Antibody Fv design against a Streptomyces acyl carrier protein

The binder covered a mostly helical surface of a Streptomyces acyl carrier protein, along with parts of the adjoining loops, where exposed hydrophobic side chains lay among acidic and basic ones. All structures and outcomes here reflect a prediction model's reading of the interface, and none was measured in a laboratory.

Target sequence: MKAEYGNEADRTAALIEIWREVLGPQHLDEDSDLFEAGGASMHVLEIVGRVSEVMDVNVRLRQIFEYSTPKSLSVFLGASQLQSER

Starting antibody Fv: VH: DVQLQESGPGLVKPSQSLSLTCTVTGYSDLDQVILNWIRQFPGNKLEWMGYIDFFGLTVYNPSLKSRISITRDTSKNQFFLQLNSVTTEDTATYYCAINPELNQYWGQGTLVTVSA VL: DIVLTQSPTIMSVSPGEKVTLTCSASSSSVGSQLYWYQQKPGSSPKVWIYSTSYLASGVPARFSGSGSGTSYSLTISSMEAEDAASYFCLQVYGDILTFGGGTKLELK

Co-folded model of the target and the binder:
Amino acid sequence: MKAEYGNEADRTAALIEIWREVLGPQHLDEDSDLFEAGGASMHVLEIVGRVSEVMDVNVRLRQIFEYSTPKSLSVFLGASQLQSER
Amino acid sequence: DVQLQESGPGLVKPSQSLSLTCTVTGYSDLDQVILNWIRQFPGNKLEWMGYIDFFGLTVYNPSLKSRISITRDTSKNQFFLQLNSVTTEDTATYYCAINPELNQYWGQGTLVTVSA
Amino acid sequence: DIVLTQSPTIMSVSPGEKVTLTCSASSSSVGSQLYWYQQKPGSSPKVWIYSTSYLASGVPARFSGSGSGTSYSLTISSMEAEDAASYFCLQVYGDILTFGGGTKLELK
């Protein structure tokens, strides 16, 4: 994961922006659930690609629907990074 | 390597149903993919027909909605297309394609001709 | 209903020239995604650009994508012989996918 996404707040802000880019203009925040905000299966594919590219991480489809808010995915990505450093 | 192979009859008579199978090899998480059926007409126009998602839910092109069915058997690594009440306008090369992530893998395609 | 228009149907370009392929949507769509596909004769289409501007794996850096609203472009900074192919745009809006009619790019 790129160094600029090492802290949760910066990661969460970037994920909110990815949600906005994929879902289009609407009010979105760290608690905005992808599917409640109108996301569908093809949006999940798009989010996987953008998160993987922007943050240089490996994210799978099922992780997006398990961690379907910017905050929850941010927390998961942070935890995953710590495990790989061990 | 991921490989997709379409199979089924190459010739179908008008008013009958077109049935195709897509067999996927080389990918282990088939219940975590989106599978699309796409066809290409003579003259090279592409038409998305529909997909089945990682929950098993289907979305169809509205132009085909009354005639199309997409199903799967992930235990056999197979996905199925049925198109009912075909006409000569359904003559095309039929492709399956999967989207596990942003990578998309396509079959080679199979020509289906609808002719009397 | 979204209609994607790609014109011209055929474009001939000399080696080394800049190429711009266009895709126009009949209406603006909120949250829509635009993909580009390359297809060579005898082969299935391949995703080339996703999300308007992100290159698929293995796509040469001379390719780029841009656009917003109803107007999108695929650009090749310097035409190579291997770039001769048909190019299709695809719009993803919600769950519905729509292909453009395609542009065949030929080498002069």
């Amino acid at each position: 994961m790129k160094a600029e996404y090492g802290n949760e707040a910066d990661r969460t802000a970037a994920l909110i922006e990815i949600w906005r880019e994929v879902l289009g203009p609407q009010h979105l925040d760290e608690d905005s659930d992808l599917f409640e905000a109108g996301g569908a299966s093809m949006h999940v594919l798009e989010i996987v690609g953008r998160v993987s590219e922007v943050m240089d991480v490996n994210v799978r489809l099922r992780q997006i629907f398990e961690y379907s808010t910017p905050k929850s995915l941010s927390v998961f990505l942070g935890a995953s990074q710590l495990q790989s450093e061990r | 390597d991921v490989q997709l192979q379409e199979s089924g009859p190459g010739l179908v008579k008008p008013s009958q149903s077109l049935s195709l199978t897509c067999t996927v090899t080389g990918y282990s998480d088939l219940d975590q993919v989106i599978l699309n059926w796409i066809r290409q007409f003579p003259g090279n126009k592409l038409e998305w027909m529909g997909y089945i998602d990682f929950f098993g839910l289907t979305v169809y092109n509205p132009s085909l909605k009354s005639r199309i069915s997409i199903t799967r058997d992930t235990s056999k690594n197979q996905f199925f297309l049925q198109l009912n009440s075909v006409t000569t306008e359904d003559t095309a090369t039929y492709y399956c394609a999967i989207n596990p992530e942003l990578n998309q893998y396509w079959g080679q395609g199979t020509l289906v001709t609808v002719s009397a | 209903d979204i209609v994607l228009t790609q014109s011209p149907t055929i474009m001939s370009v000399s080696p080394g020239e800049k190429v711009t392929l266009t895709c126009s949507a009949s209406s603006s769509s909120v949250g829509s995604q635009l993909y580009w596909y390359q297809q060579k004769p005898g082969s299935s289409p391949k995703v080339w650009i996703y999300s308007t501007s992100y290159l698929a794996s293995g796509v040469p850096a001379r390719f780029s994508g841009s656009g917003s609203g109803t107007s999108y472009s695929l650009t090749i900074s310097s035409m190579e012989a291997e770039d001769a192919a048909s190019y299709f745009c695809l719009q993803v809006y919600g769950d519905i996918l729509t292909f453009g009619g395609g542009t065949k790019l030929e080498l002069k």

Binder residues carry the prefix VH or VL, and residues without a prefix belong to the target. Numbering is sequential along each chain and follows no antibody scheme. Each mutant was built on, and compared with, the best design up to that point, called the template.

The first mutant combined VL Q33E in CDR-L1 with VL G94P in CDR-L3 and scored below the starting design. VL Q33 had rested against E46, while VL G94 had only grazed M42 and H43. The mutant could not be placed reliably, so its contacts were unknown. A glutamate beside E46 may have been repelled, or proline may have distorted its loop. The starting design remained the template.

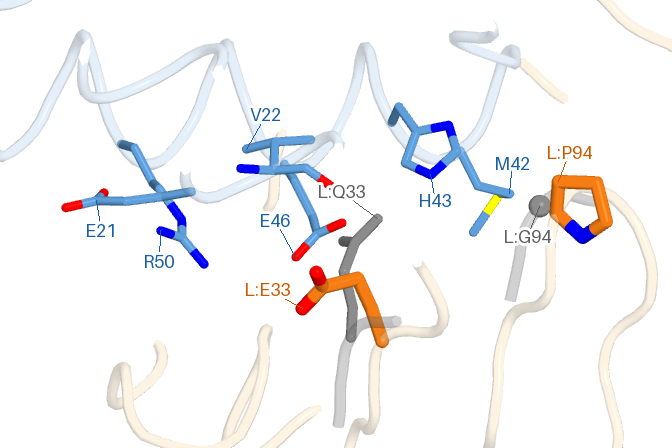
VL Q33E and VL G94P are shown with M42, H43 and E46, with old side chains in gray, new ones in orange and target residues in blue. These views use one predicted model apiece and draw its polar contacts as dashes; some don't hold up in repeat predictions, and the text doesn't count them.

A mutant carrying VH Q32E, VH F54L, VH P100V and VL V92L was predicted to bind better. In CDR-H1, VH Q32 had simply leaned on R62. The glutamate formed a salt bridge with it, touched R60 and hydrogen-bonded to the L61 backbone, while neighboring VH D31 gained a backbone hydrogen bond to R62. An acid plausibly suited this pair of arginines. In CDR-H2, VH L54 kept the phenylalanine's contact with F65 but exchanged S41 and V44 for L61 and R62.

The longer VL L92 reached H43 as well as M42, whereas VH V100 in CDR-H3 lost the proline's faint contacts with L45 and L61. No single mutation could be credited, and all four passed into the new template.

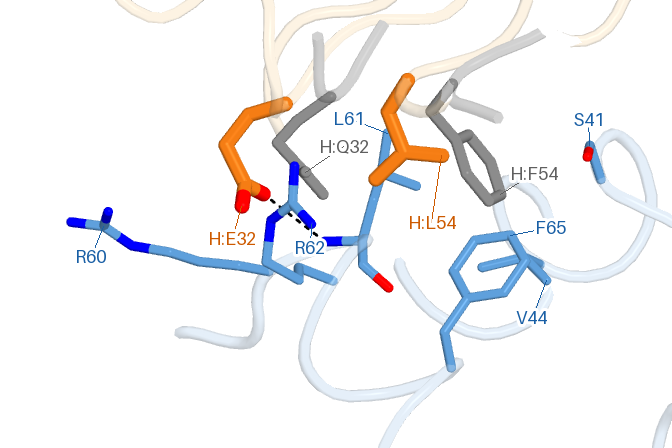
VH F54L and VH Q32E are shown with S41, V44, R60, L61, R62 and F65.

Adding VH F55Y and VL Q33H gave a mutant that scored above the template. Tyrosine lay against F65 as phenylalanine had. VL H33 retained the glutamine's packing against V22 and E46 and its hydrogen bond to the V22 backbone, but traded a bond to the E21 backbone for one to E46, which VL S51 released. Histidine can pack through its ring while donating a hydrogen bond, which may have suited this acidic spot, although the tyrosine could also have contributed. Both mutations were carried forward.

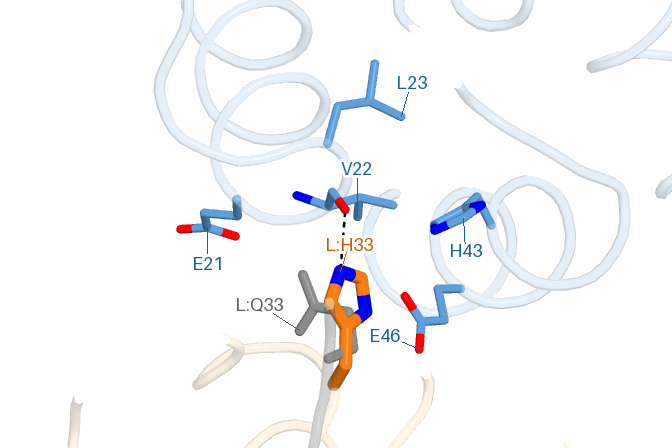
VL Q33H is shown with E21, V22, L23, H43 and E46.

With VH N36D and VH D53P, predicted binding was far worse. VH D53 in CDR-H2 had packed against S41 and hydrogen-bonded to it, while VH N36 had scarcely reached M42. No dependable pose emerged. Proline cannot supply that side-chain bond, and the added aspartate may have put a charge in a sheltered place. Neither mutation was kept.

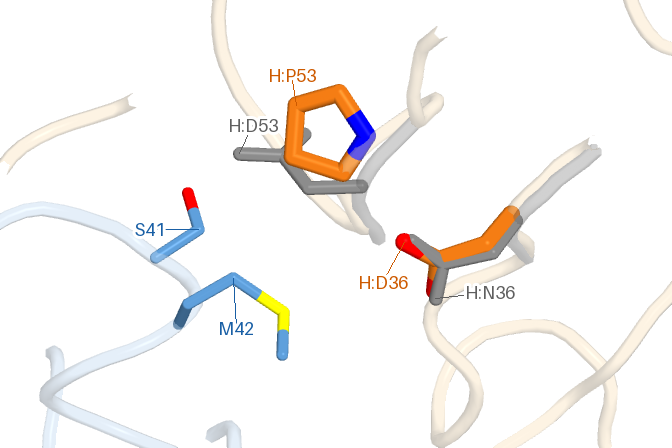
VH D53P and VH N36D are shown near S41 and M42, with the mutant laid onto the template's pose.

VH D31A together with VH L54M scored below the template and was set aside. The alanine made no lasting contact where VH D31 had bonded to R62 through its backbone, and the methionine kept L61 and F65 but let go of R62. VH E32 also lost a hydrogen bond to the R62 backbone, and VL Y54 lost one to R50. A looser hold around R62 was a likely explanation.

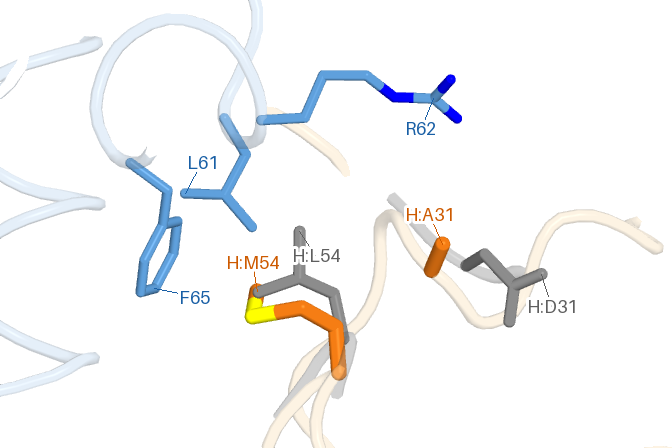
VH L54M and VH D31A are shown with L61, R62 and F65.

The pairing of VH D53S with VL S51R was predicted to bind far worse. Serine preserved the hydrogen bond to S41 without the aspartate's packing. In CDR-L2, VL S51 had only brushed R50, and the arginine formed a salt bridge with E53 while bringing its positive charge close to R50. VL Y54 lost its contacts with R50 too, suggesting that repulsion or crowding outweighed the new bridge. The template was unchanged.

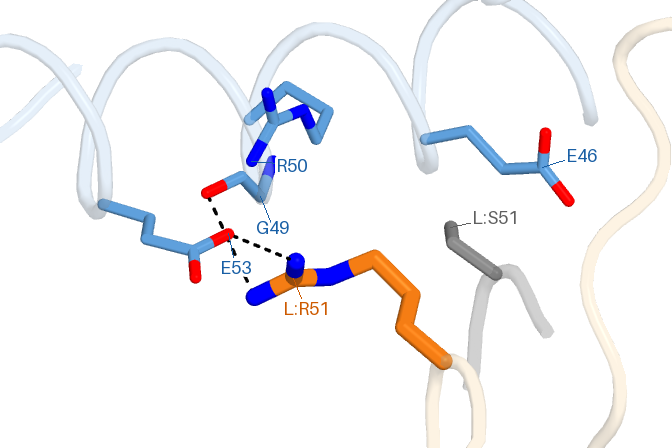
VL S51R is shown with E46, G49, R50 and E53.

Next came VH L54R with VL D95Y, which scored far below the template and was dropped. The leucine had nestled against L61, R62 and F65, while VL D95 in CDR-L3 had made only glancing contact with A40. The mutant's placement was uncertain. An arginine facing R62 could have been repelled, but the bulk of the tyrosine was another possible cause.

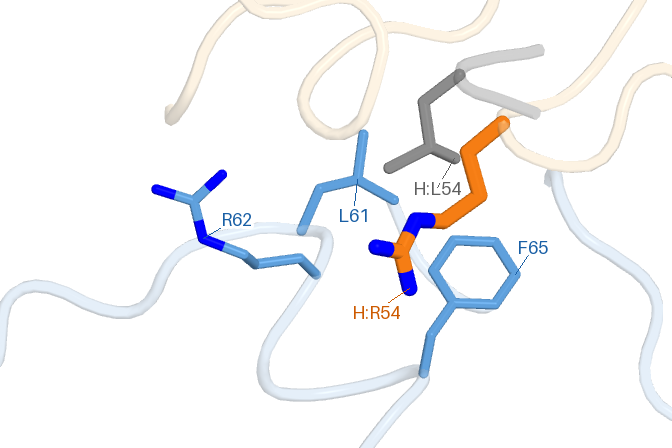
VH L54R is shown with L61, R62 and F65.

A mutant with VH I34M, VH N36V, VH L54M and VL Y35H was predicted to bind much worse. In the template, VH I34 of CDR-H1 had touched S41, M42, L45 and L61, and VL Y35 of CDR-L1 had hydrogen-bonded to E46. Flexible methionines may have fitted less snugly than the branched residues they replaced, and histidine may have fallen short of E46. Without a trustworthy pose these remained guesses, and none of the four was retained.

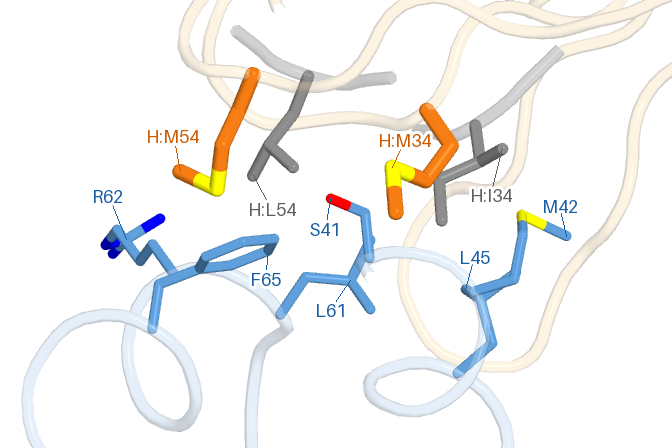
VH I34M and VH L54M are shown with S41, M42, L45, L61, R62 and F65.

The combination of VH V33L and VH L54T scored far below the template, which stayed in place. VH position 33 only skimmed L61 with either side chain. VH T54, however, held F65 alone and lost the leucine's contacts with L61 and R62. The short, polar threonine probably left this patch underfilled, though it was not tested separately.

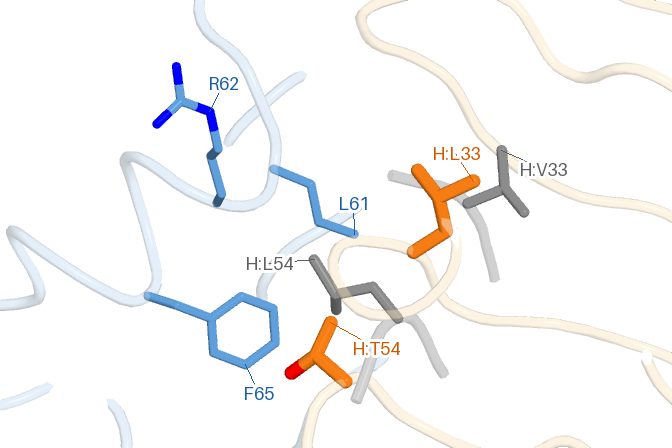
VH L54T and VH V33L are shown with L61, R62 and F65.

Introducing VH D53R, VH Y55F, VL Y54D and VL L97T made predicted binding far worse. VL Y54 in CDR-L2 had hydrogen-bonded to R50 and lain against R50 and E53, while VH D53 had engaged S41, VH Y55 had met F65 and VL L97 had lightly touched M42. The new complex could not be modelled with confidence. Arginine may have been too large beside S41, and aspartate may have been repelled by E53. All four were discarded.

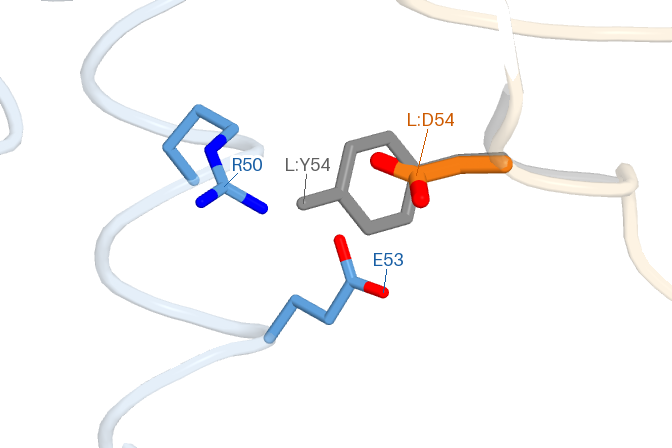
VL Y54D is shown near R50 and E53, with the mutant laid onto the template's pose.

The mutant bearing VH Y51F, VH N99R, VL H33R and VL L92D scored far below the template and was not adopted. VH F51 still touched S41 and M42, and VH R99 still touched L45. VL R33 kept the backbone bond to V22 and added a salt bridge with E46 and hydrogen bonds to H43 and the M42 backbone. Against these gains, VL D92 lost H43, VH D53 lost its bond to S41, and VH E32 lost its bond to the R62 backbone. Placing charges against hydrophobic L45 and M42 may have cost more than the added polar contacts returned.

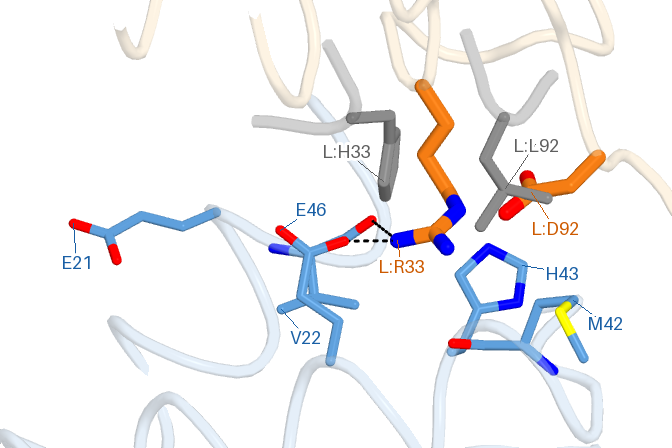
VL H33R and VL L92D are shown with E21, V22, M42, H43 and E46.

With VL V30P and VL Y50D, the Fv was predicted to bind better. In CDR-L1, VL V30 had no persistent contact in the template, whereas proline settled against G24. In the framework, VL Y50 had just reached E53, and the aspartate made no stable contact. VH E32 lost a salt bridge with R60. Proline may have steadied its loop against the target, but these small contact changes did not fully explain the result. Both mutations joined the template.

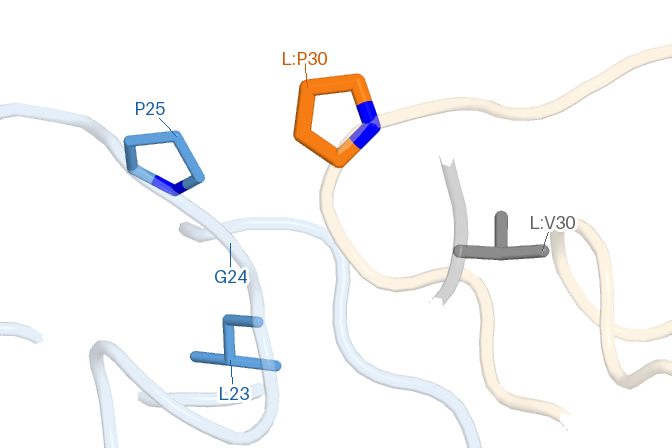
VL V30P is shown with L23, G24 and P25, with the earlier binder laid onto the new pose.

VH L54Y paired with VL H33L scored below this template. Tyrosine kept L61 and F65 but lost R62. VL L33 lay against H43 and E46 without the histidine's hydrogen bonds to V22 and E46. VL Y35 also lost its bond to E46, although VL S51 regained one. Weaker polar anchoring under CDR-L1 and a poorer fit near R62 were both plausible causes, and neither mutation was kept.

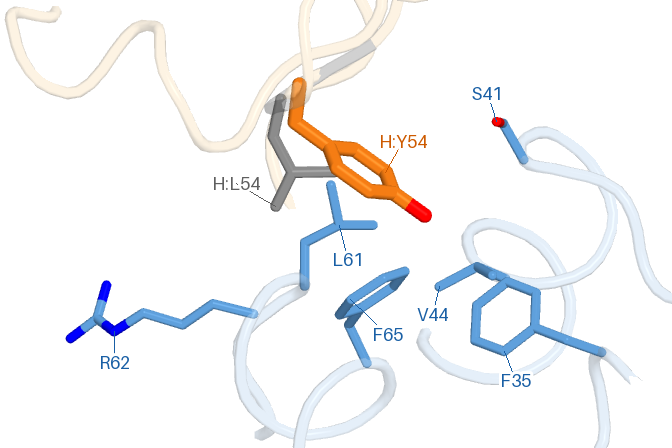
VH L54Y is shown with the target's F35, S41, V44, L61, R62 and F65.

For VH E101R with VL Y54N, the prediction was much worse binding. VH E101 in CDR-H3 had lacked a consistent partner, and the arginine formed hydrogen bonds to S52 and N58. The shorter VL N54, meanwhile, gave up the tyrosine's packing against R50 and its hydrogen bond, which in this template went to E21. Losing the aromatic ring may have outweighed the new bonds, or the arginine may have carried its own cost. The template stood.

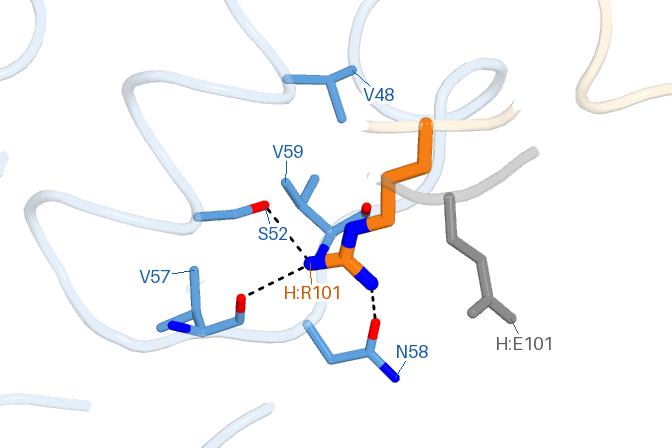
VH E101R is shown with V48, S52, V57, N58 and V59.

VH Y55F and VL L92V restored two starting residues, and the mutant scored far below the template. Phenylalanine still met F65, but valine touched only M42 and no longer H43. Hydrogen bonds from VL H33 to E46 and from VL Y54 to E21 disappeared as well. The leucine's reach may have helped seat VL, though a role for the tyrosine hydroxyl could not be excluded. Neither reversion was kept.

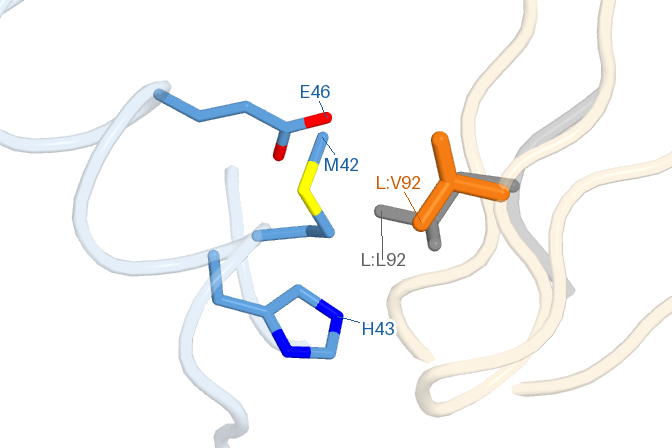
VL L92V is shown with M42, H43 and E46.

The best design overall carried VH Q32E, VH F54L, VH F55Y and VH P100V, together with VL V30P, VL Q33H, VL Y50D and VL V92L. It scored far above the starting design, and its interface was predicted with confidence.

Final design: VH: DVQLQESGPGLVKPSQSLSLTCTVTGYSDLDEVILNWIRQFPGNKLEWMGYIDLYGLTVYNPSLKSRISITRDTSKNQFFLQLNSVTTEDTATYYCAINVELNQYWGQGTLVTVSA VL: DIVLTQSPTIMSVSPGEKVTLTCSASSSSPGSHLYWYQQKPGSSPKVWIDSTSYLASGVPARFSGSGSGTSYSLTISSMEAEDAASYFCLQLYGDILTFGGGTKLELK

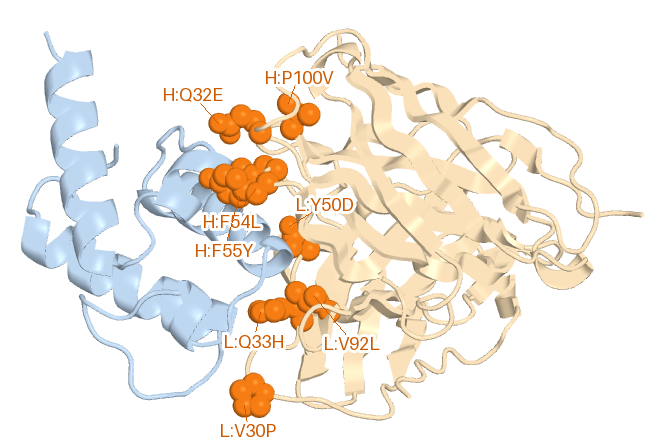
The final complex is shown with the target in pale blue, the binder in pale orange and the side chains that differ from the start as orange spheres.

On the VH side, the predictions favored an acid at VH 32 facing R60 and R62, supported by the backbone of VH D31, with leucine at VH 54 against L61, R62 and F65 and tyrosine at VH 55 beside F65. VH I34, VH Y51, VH D53 and VH N99 covered the patch around S41, M42 and L45, with the aspartate bonding to S41. On the VL side, they favored hydrogen-bonding rings at VL H33 and VL Y35 for E46, leucine at VL 92 spanning M42 and H43, tyrosine at VL 54 against R50, and proline at VL 30 beside G24.

Because mutations always came in groups, these preferences were inferred from combinations. The predictions disfavored mutants that put like charges near E46, R50 or R62, set charged side chains against M42 or L45, or replaced VH D53, VH L54 or VL Y54. Extra salt bridges and hydrogen bonds did not improve predicted binding in mutants that also gave up the established contacts at S41, H43, R50 or R62.